# Fitting a nanobody to a DksA C4-type domain

The surface this nanobody covers is built mostly from helices, with a patch of aliphatic and aromatic side chains bordered by acidic ones. It belongs to a DksA C4-type domain-containing protein from Odoribacter splanchnicus, and the nanobody reaches it mainly through its CDR1 and CDR3 loops. Every structure and outcome here comes from a computer prediction, and real binding may differ.

The target sequence is: MNGKICALDEFKEFLKQLVESGRLEGTELGVAKLVLGKGYGVLSPEQMKVFDRMIDTNVIENCQRCGVPIPWEEMFIAIDNGGYCCYCQHMMEKIEKE

The starting nanobody is: EVQLVESGGGLVQPGGSLRLSCTTSTSIFIPKIMGWYRQAPGKQRELVASITSDGSTDYADSMKGRFTISRDNARNTVFLEMNNLTTEDTAVYYCNARYTIGSSFSADYWGQGTQVTVSS

Modelled complex:
């Protein structure tokens, strides 16, 4: 079984980027750091809700232009560029310069 | 990367029993769903049984009453107890683990399979 994979290691790298970026504060930051250090399973139910909501609020499932799923590898770039995959970002930049 | 290790397969006589186990490697998450699938030569892979992290189970109709799935979340392990085996149960059995991230993202992982052979 193969295919495109949102591998959990790639998610961990995205979470590190999110933590290091300064985008998270307070409880969200604390919970994200705890997951990075000790894993999701050590969270209380309330902390799980905070973490899950934080992920849902900070990630983009699909490119805003072409609709394809954004892999974790591109996710931090995508949240920084307004929600576009790398291909669509390049296409939009070319069109705007014309 | 998450890896799945199956064990417990082998050769057994009709009417016999086997217990399969599958353990996932360490991850920052535990699997939301774990399950067993099987594939006999020349046939499509089919669901045998699955179990969620909170214990809800689903069985293929042909396995009802003979097979029992269970899991130990603390050890990231799923088990399949197989009883009253027949030659029709001969197949490679694959473990599957599905992880979720947030409310919308999921990833599936598969083991390499363990052979179960039921023969007189």
């Amino acid at each position: 079984m193969n295919g495109k994979i949102c591998a959990l290691d790639e998610f961990k790298e995205f979470l590190k980027q999110l933590v290091e970026s300064g985008r998270l504060e307070g409880t969200e930051l604390g919970v994200a750091k705890l997951v990075l250090g000790k894993g999701y399973g050590v969270l209380s139910p309330e902390q799980m809700k905070v973490f899950d909501r934080m992920i849902d609020t900070n990630v983009i499932e699909n490119c805003q232009r072409c609709g394809v799923p954004i892999p974790w590898e591109e996710m931090f770039i995508a949240i920084d560029n307004g929600g576009y995959c790398c291909y669509c970002q390049h296409m939009m930049e070319k069109i705007e310069k014309e | 990367e998450v890896q799945l290790v199956e064990s417990g397969g082998g050769l057994v006589q009709p009417g016999g029993s086997l217990r399969l186990s599958c353990t996932t490697s360490t991850s920052i998450f535990i699997p939301k769903i774990m399950g067993w699938y099987r594939q006999a030569p020349g046939k499509q892979r089919e669901l045998v049984a699955s179990i969620t992290s909170d214990g809800s189970t689903d069985y293929a109709d042909s396995m009802k009453g003979r097979f029992t799935i269970s899991r130990d979340n603390a050890r990231n392990t799923v088990f399949l107890e197989m009883n009253n085996l027949t030659t029709e149960d001969t197949a490679v059995y694959y473990c599957n683990a599905r992880y979720t991230i947030g409310s919308s993202f999921s990833a599936d992982y598969w083991g390499q399979g363990t052979q179960v052979t039921v023969s007189s």

Residues are numbered sequentially along each chain, without an antibody numbering scheme. All substitutions are in the nanobody. Each variant is made from the reference, meaning the best design so far, and is compared with it.

1. What happens when three CDR3 residues change: tyrosine 99 to leucine, isoleucine 101 to arginine and serine 106 to aspartate? Predicted affinity is lower. In the starting design, Tyr99 rests against the target's Leu8, Ile101 meets Leu8, Phe11 and Trp72, and Ser106 grazes Cys6. The variant cannot be placed reliably. A charged arginine seems ill suited to such oily neighbours, but its effect cannot be separated from the others.

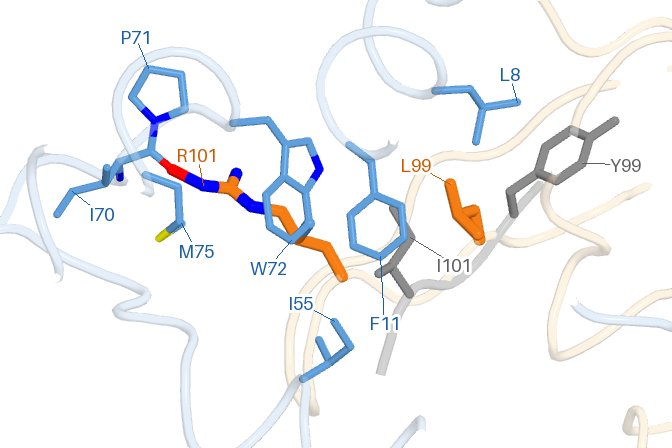
Isoleucine 101 to arginine and tyrosine 99 to leucine near the target's Leu8, Phe11 and Trp72, with old side chains in gray, new ones in orange and target residues in blue. Here and below, any dashes link polar atoms that lie close in one sampled model; a bond that most other predictions lack is treated as absent in the text.

2. How about isoleucine 101 to tyrosine, glycine 102 to arginine and tyrosine 109 to phenylalanine, all in CDR3? This is a poorer predicted binder, with no dependable placement. Gly102 lies lightly against the target's Asp52, Ile55 and Asp56, while Tyr109 touches Leu8 and hydrogen-bonds to its backbone. Larger residues at 101 and 102 may crowd the site, and phenylalanine lacks the hydroxyl for that bond.

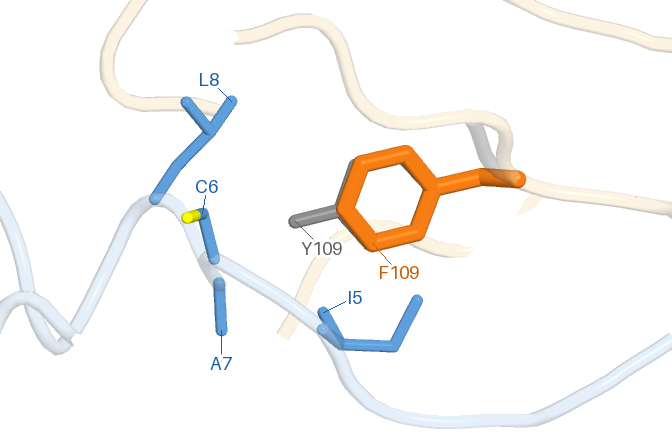
Tyrosine 109 to phenylalanine, overlaid on the reference pose beside the target's Cys6, Ala7 and Leu8.

3. What does isoleucine 28 to arginine do in CDR1? It is expected to hurt. Ile28 nestles against the target's Phe11, Lys12 and Val35 and shares a backbone hydrogen bond with Tyr40. With arginine, the binding geometry becomes uncertain. A long, positive side chain is probably a poor match for a largely nonpolar spot that already has a lysine beside it.

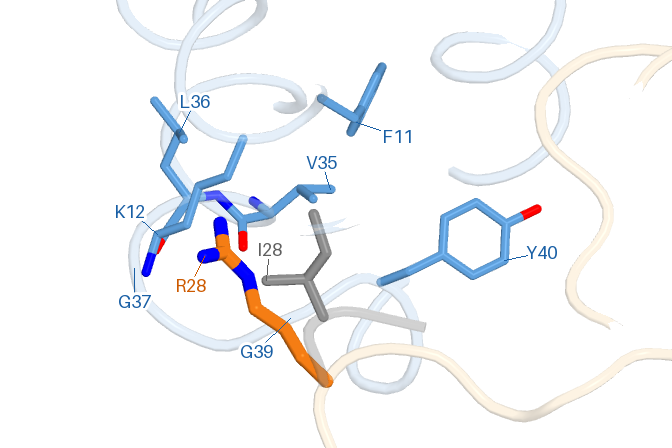
Isoleucine 28 to arginine, overlaid on the reference pose among the target's Phe11, Lys12, Val35 and Tyr40.

4. And threonine 100 to lysine, serine 103 to histidine and aspartate 108 to serine, in CDR3? The modelled interface improves greatly, and this variant becomes the reference. Positions 100 and 108 make no lasting target contact before or after, and His103 keeps both of serine's hydrogen bonds to the target's Asp56. The nanobody shifts, however: Phe29 gains the target's Lys12, Ile101 exchanges Trp72 for Tyr40 and Phe51, and framework Trp110 leaves Met1. A reshaped or more positive loop may suit this acidic target, though no single substitution can take the credit.

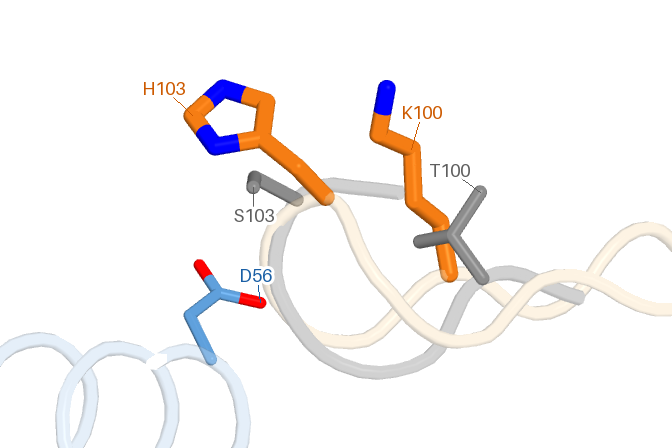
Serine 103 to histidine and threonine 100 to lysine, shown with the target's Asp56.

5. Where do tyrosine 99 to phenylalanine, isoleucine 101 to glycine and phenylalanine 105 to tryptophan take CDR3? Predicted affinity is much lower, and no clear arrangement emerges. In the reference, Tyr99 touches the target's Leu8, Ile101 lies among Phe11, Tyr40, Phe51, Asp52 and Ile55, and Phe105 meets Ala7, Leu8, Phe11 and Trp72. Glycine would leave a hydrophobic gap, while tryptophan may be too large for its space.

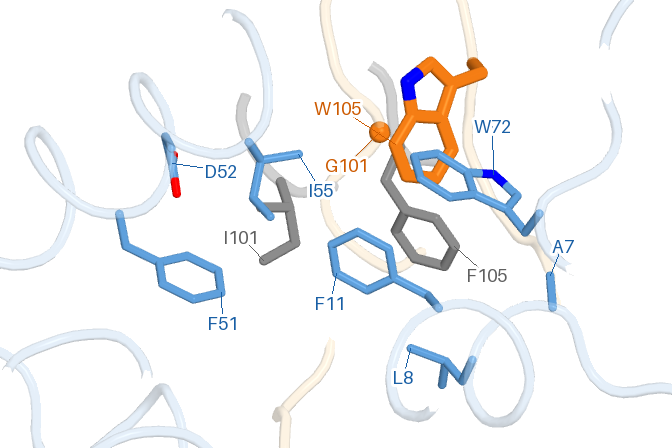
Phenylalanine 105 to tryptophan and isoleucine 101 to glycine, overlaid on the reference pose near the target's Leu8, Phe11, Phe51 and Trp72.

6. What comes of isoleucine 30 to glutamine in CDR1? Predicted affinity is about the same, so the reference stays. Ile30 sits against the target's Gly41, whereas glutamine only brushes Tyr40 and Gly41. Elsewhere, His103 loses its side-chain hydrogen bond to Asp56. Position 30 seems peripheral enough to accept a polar residue.

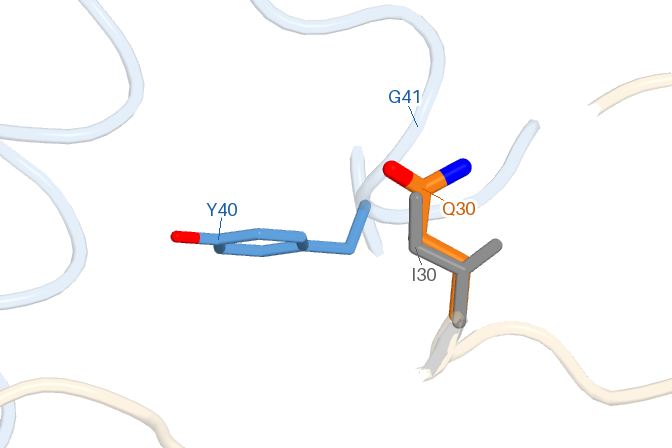
Isoleucine 30 to glutamine beside the target's Tyr40 and Gly41.

7. How does CDR3 respond to tyrosine 99 to glycine, glycine 102 to glutamine and phenylalanine 105 to proline? The combination is predicted to diminish binding sharply, leaving the nanobody's position unresolved. It removes both aromatic rings that meet the target's Leu8 and adds a side chain to Gly102, whose backbone now hydrogen-bonds to Asp52 in the reference. Lost packing and altered loop geometry could both contribute.

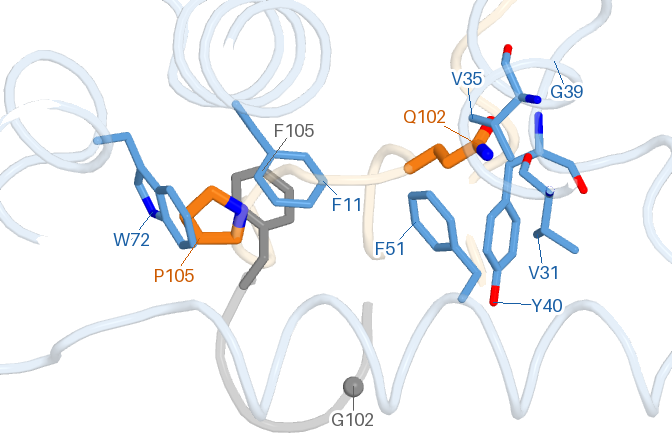
Phenylalanine 105 to proline and glycine 102 to glutamine, overlaid on the reference pose with the target's Phe11, Tyr40, Phe51 and Trp72.

8. What about isoleucine 101 to valine, phenylalanine 105 to glutamate and tyrosine 109 to phenylalanine? This is a far poorer predicted binder, without a trustworthy fit. Valine shortens the side chain facing the target's Phe11 and Phe51, and Phe109 cannot repeat tyrosine's hydrogen bond to Leu8. Glutamate looks the harshest of these CDR3 changes, putting a charge where a ring met Leu8, Phe11 and Trp72, but it is not tested alone.

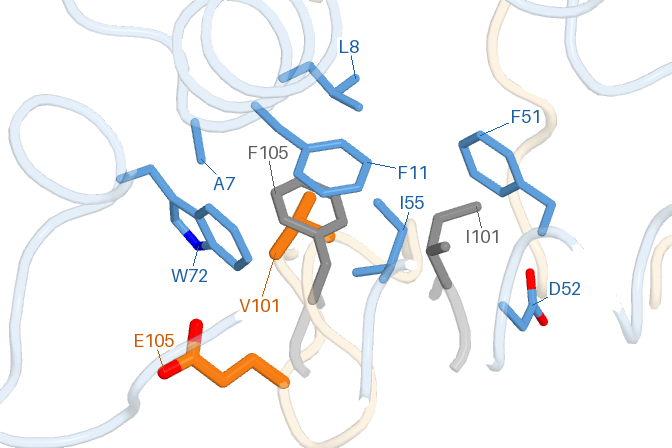
Isoleucine 101 to valine and phenylalanine 105 to glutamate, overlaid on the reference pose near the target's Leu8, Phe11, Phe51 and Trp72.

9. What follows from glycine 102 to arginine, phenylalanine 105 to asparagine and tyrosine 109 to leucine in CDR3? The modelled interface deteriorates badly, and no convincing complex forms. Arginine might seem a natural partner for the target's Asp52, but Gly102 approaches it through the backbone, perhaps leaving little room. Asparagine also gives up Phe105's hydrophobic cover, and leucine cannot supply Tyr109's hydroxyl.

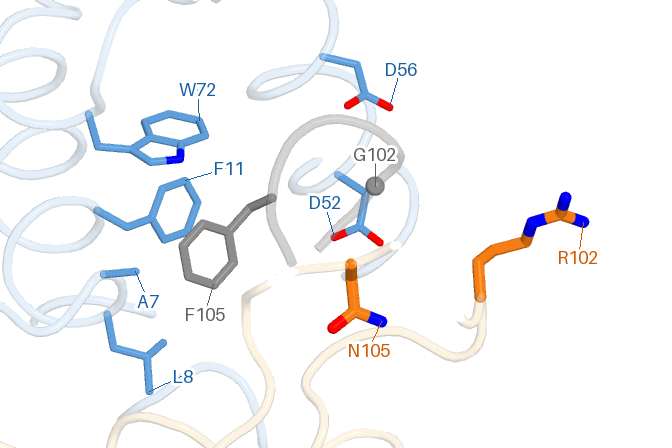
Glycine 102 to arginine and phenylalanine 105 to asparagine, overlaid on the reference pose near the target's Phe11, Asp52, Asp56 and Trp72.

10. What is the effect of histidine 103 to lysine in CDR3? Predicted binding is essentially unchanged, and histidine stays. Lysine keeps the backbone hydrogen bond to the target's Asp56, while its side chain lies against that residue without the hydrogen bond histidine makes. The backbone interaction may therefore matter more here than the side chain does.

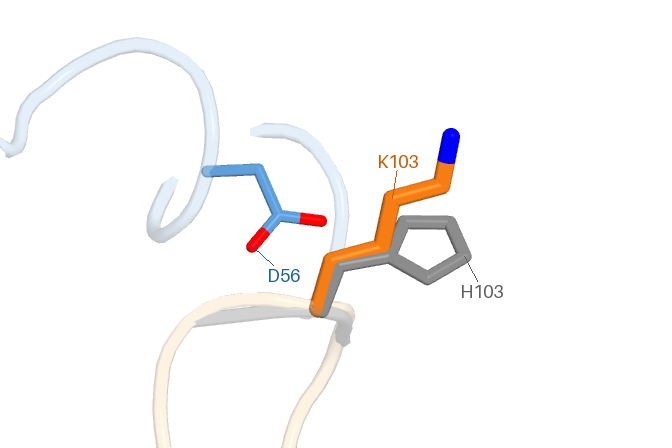
Histidine 103 to lysine next to the target's Asp56.

11. How does serine 104 to glycine play out, one step along CDR3? It is expected to hurt a great deal. Ser104 hydrogen-bonds to the target's Asp56 through both backbone and side chain, and also touches Trp72. The glycine variant finds no well-defined position. Losing the hydroxyl, perhaps together with added loop flexibility, likely undoes a small but important anchor.

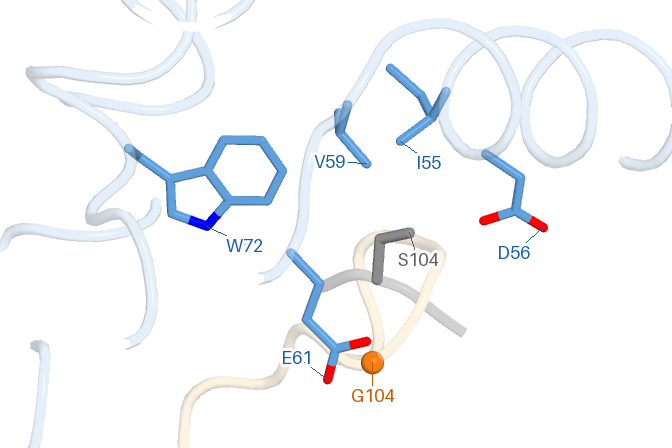
Serine 104 to glycine near the target's Asp56, Val59 and Trp72.

12. What does serine 106 to aspartate do by itself in CDR3? It is predicted to boost binding, and the variant becomes the reference. Neither residue holds a consistent target contact. His103 now leans on the target's Asp56 without its side-chain hydrogen bond, and Ile101 loses Tyr40, so the contacts do not explain the gain. The same substitution appears in variant 1, where its companions or the different background may have masked a benefit.

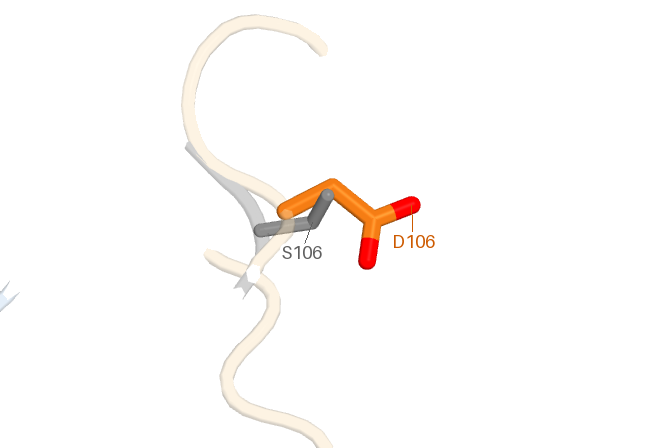
Serine 106 to aspartate, with no target residue close enough to be drawn.

13. And tyrosine 99 to proline, near the start of CDR3? Predicted affinity is far lower, with the nanobody's placement left in doubt. Tyr99 lays its ring against the target's Leu8. Proline cannot reach as far, and it restricts the backbone and removes an amide hydrogen, so the cost may come from loop shape as well as lost contact.

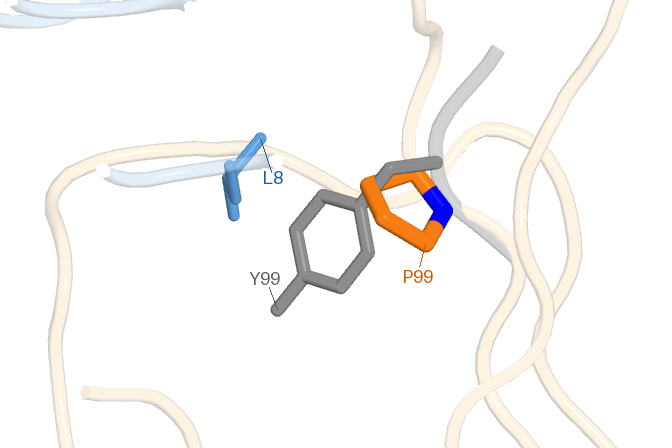
Tyrosine 99 to proline, overlaid on the reference pose beside the target's Leu8.

14. How does glycine 102 to aspartate fare in CDR3? The modelled interface deteriorates severely, and the nanobody has no reliable orientation. Gly102 donates a backbone hydrogen bond to the target's Asp52, with Asp56 nearby. Aspartate could be repelled by both, though simply adding a side chain at this close approach may be enough to disrupt it.

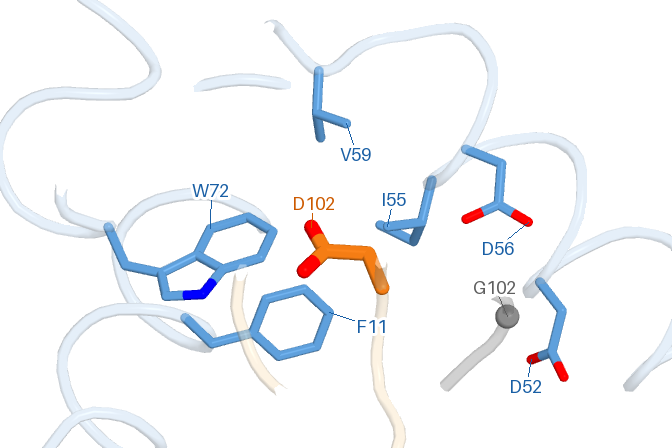
Glycine 102 to aspartate, overlaid on the reference pose near the target's Asp52, Ile55 and Asp56.

15. What results from isoleucine 101 to threonine, glycine 102 to asparagine and serine 104 to aspartate? These CDR3 substitutions are predicted to diminish binding heavily, and the complex is poorly defined. Threonine brings polarity to where Ile101 meets the target's Phe11, Phe51 and Asp52. Asparagine adds bulk at the backbone bond to Asp52, and Asp104 replaces Asp56's hydrogen-bond partner with a like charge. Any of these could be responsible.

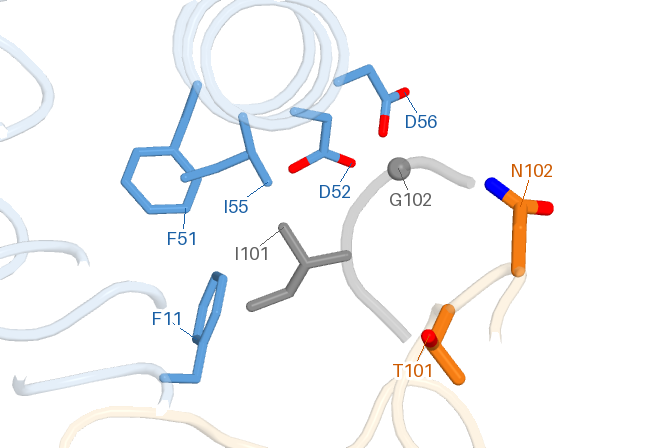
Isoleucine 101 to threonine and glycine 102 to asparagine, overlaid on the reference pose near the target's Phe11, Phe51, Asp52 and Asp56.

16. What if CDR1 takes isoleucine 28 to phenylalanine, while CDR3 takes tyrosine 99 to phenylalanine and isoleucine 101 to leucine? The result is a much poorer predicted binder that cannot be positioned with any certainty. In the reference, Ile28 touches the target's Lys12 and bonds to Tyr40's backbone, Tyr99 meets Leu8, and Ile101 meets Phe11 and Phe51. All three replacements are hydrophobic, which suggests that shape matters too.

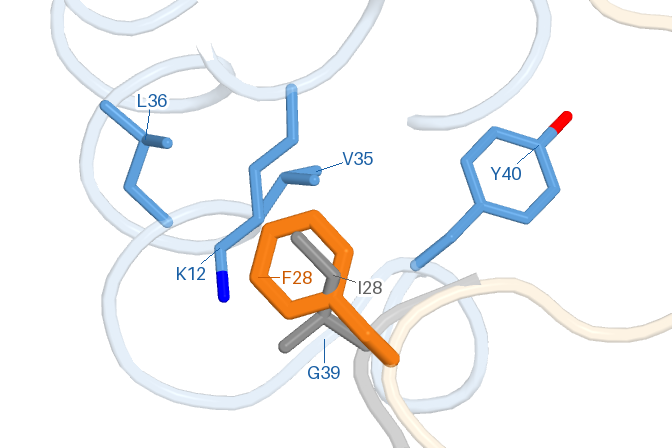
Isoleucine 28 to phenylalanine near the target's Lys12, Val35 and Tyr40.

17. How about threonine 26 to serine in CDR1, with isoleucine 101 to leucine and tyrosine 109 to phenylalanine in CDR3? Predicted affinity is markedly lower. Position 26 loses its faint contact with the target's Leu8, while Leu101 keeps Phe11 and Phe51 and trades Asp52 for Tyr40. Phe109 only skims Leu8, losing tyrosine's hydrogen bond there and its contact with Cys6. Framework Glu1 also loses its backbone hydrogen bond to Asp9. A loosened hold on this end of the target is a plausible, though unisolated, cause.

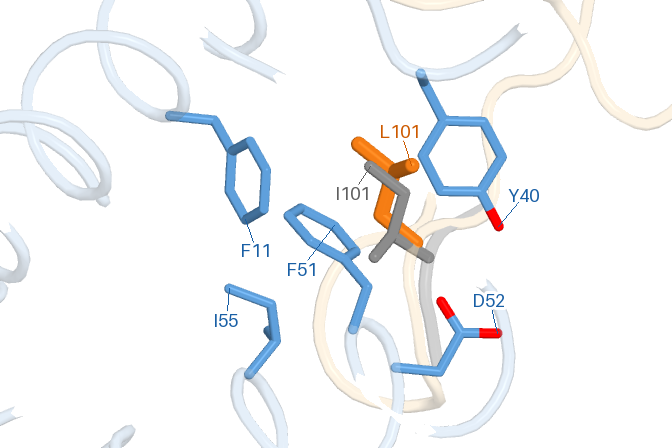
Isoleucine 101 to leucine among the target's Phe11, Tyr40, Phe51 and Asp52.

18. What does glycine 102 to valine bring to CDR3? It is expected to hurt substantially, and no credible pose replaces the one in which Gly102 bonds to the target's Asp52. Valine is uncharged, so repulsion cannot account for both this result and variant 14. More likely, the position needs glycine's small size or its unusual backbone freedom.

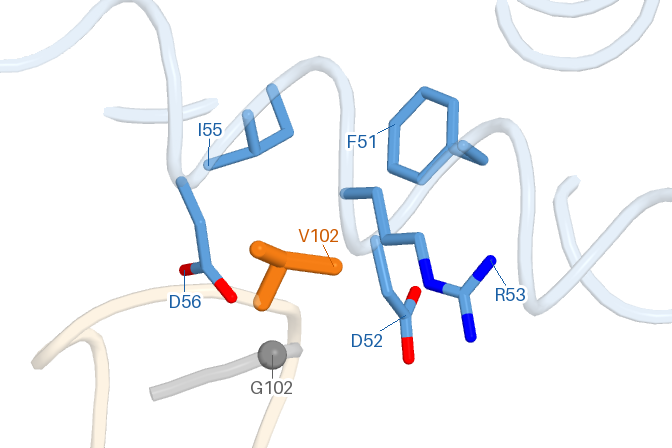
Glycine 102 to valine, overlaid on the reference pose near the target's Asp52, Ile55 and Asp56.

19. What happens with isoleucine 101 to methionine, serine 104 to aspartate and phenylalanine 105 to tyrosine in CDR3? The modelled interface deteriorates sharply, and the binding mode is unclear. Methionine changes the shape presented to the target's Phe11 and Phe51, and tyrosine adds a hydroxyl to the ring that meets Leu8, Phe11 and Trp72. As in variant 15, Asp104 may repel Asp56, but the three effects remain entangled.

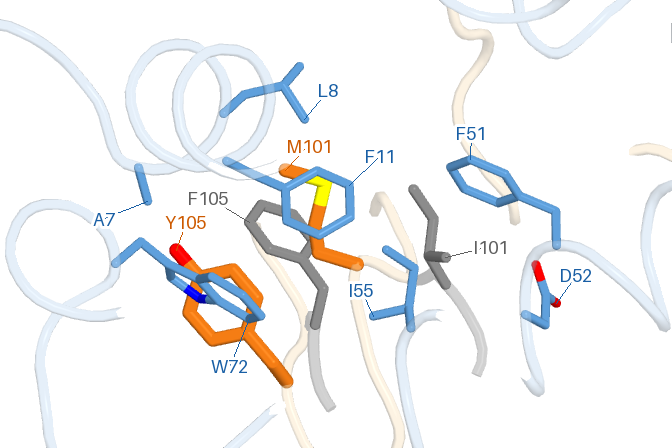
Isoleucine 101 to methionine and phenylalanine 105 to tyrosine, overlaid on the reference pose near the target's Leu8, Phe11, Phe51 and Trp72.

The best design is variant 12, which carries threonine 100 to lysine, serine 103 to histidine, serine 106 to aspartate and aspartate 108 to serine. It is a far better predicted binder than the starting nanobody, although its modelled interface is only moderately certain.

Its sequence is: EVQLVESGGGLVQPGGSLRLSCTTSTSIFIPKIMGWYRQAPGKQRELVASITSDGSTDYADSMKGRFTISRDNARNTVFLEMNNLTTEDTAVYYCNARYKIGHSFDASYWGQGTQVTVSS

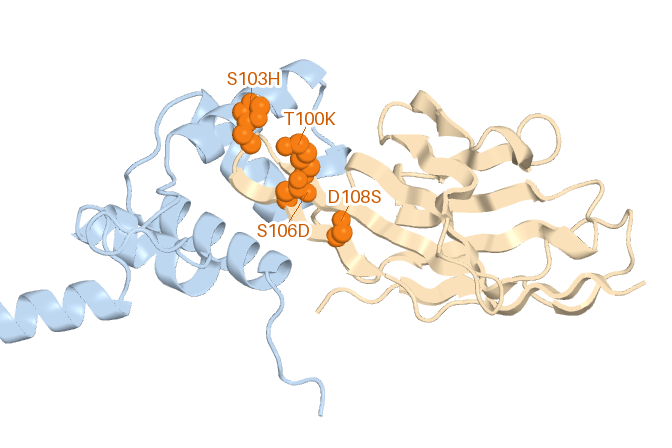
The whole final complex, with the target in pale blue, the nanobody in pale orange and the side chains that differ from the start as orange spheres.

So what does this target want from a binder? The predictions favor hydrophobic cover for its Leu8, Phe11, Phe51 and Trp72, supplied by the nanobody's Phe29, Tyr99, Ile101 and Phe105. At the edges, they favor Ile28 beside the target's Lys12 and Tyr40, and Tyr109 with its hydroxyl reaching Leu8's backbone. The evidence for 101, 105 and 109 comes only from combined substitutions, and Phe29 is never varied.

For the target's Asp52 and Asp56, the predictions favor backbone hydrogen bonds from nanobody positions 102 to 104, with glycine at 102 and serine's hydroxyl at 104. Position 103 accepts histidine or lysine, and position 30 accepts isoleucine or glutamine. The substitutions to avoid are arginine at 28, proline at 99, glycine at 104 and added side chains at 102, along with, more tentatively, polar residues in the hydrophobic patch and an acid facing Asp56. The predicted gains come from keeping those anchors while varying the CDR3 residues around them, including ones that make no lasting contact with the target.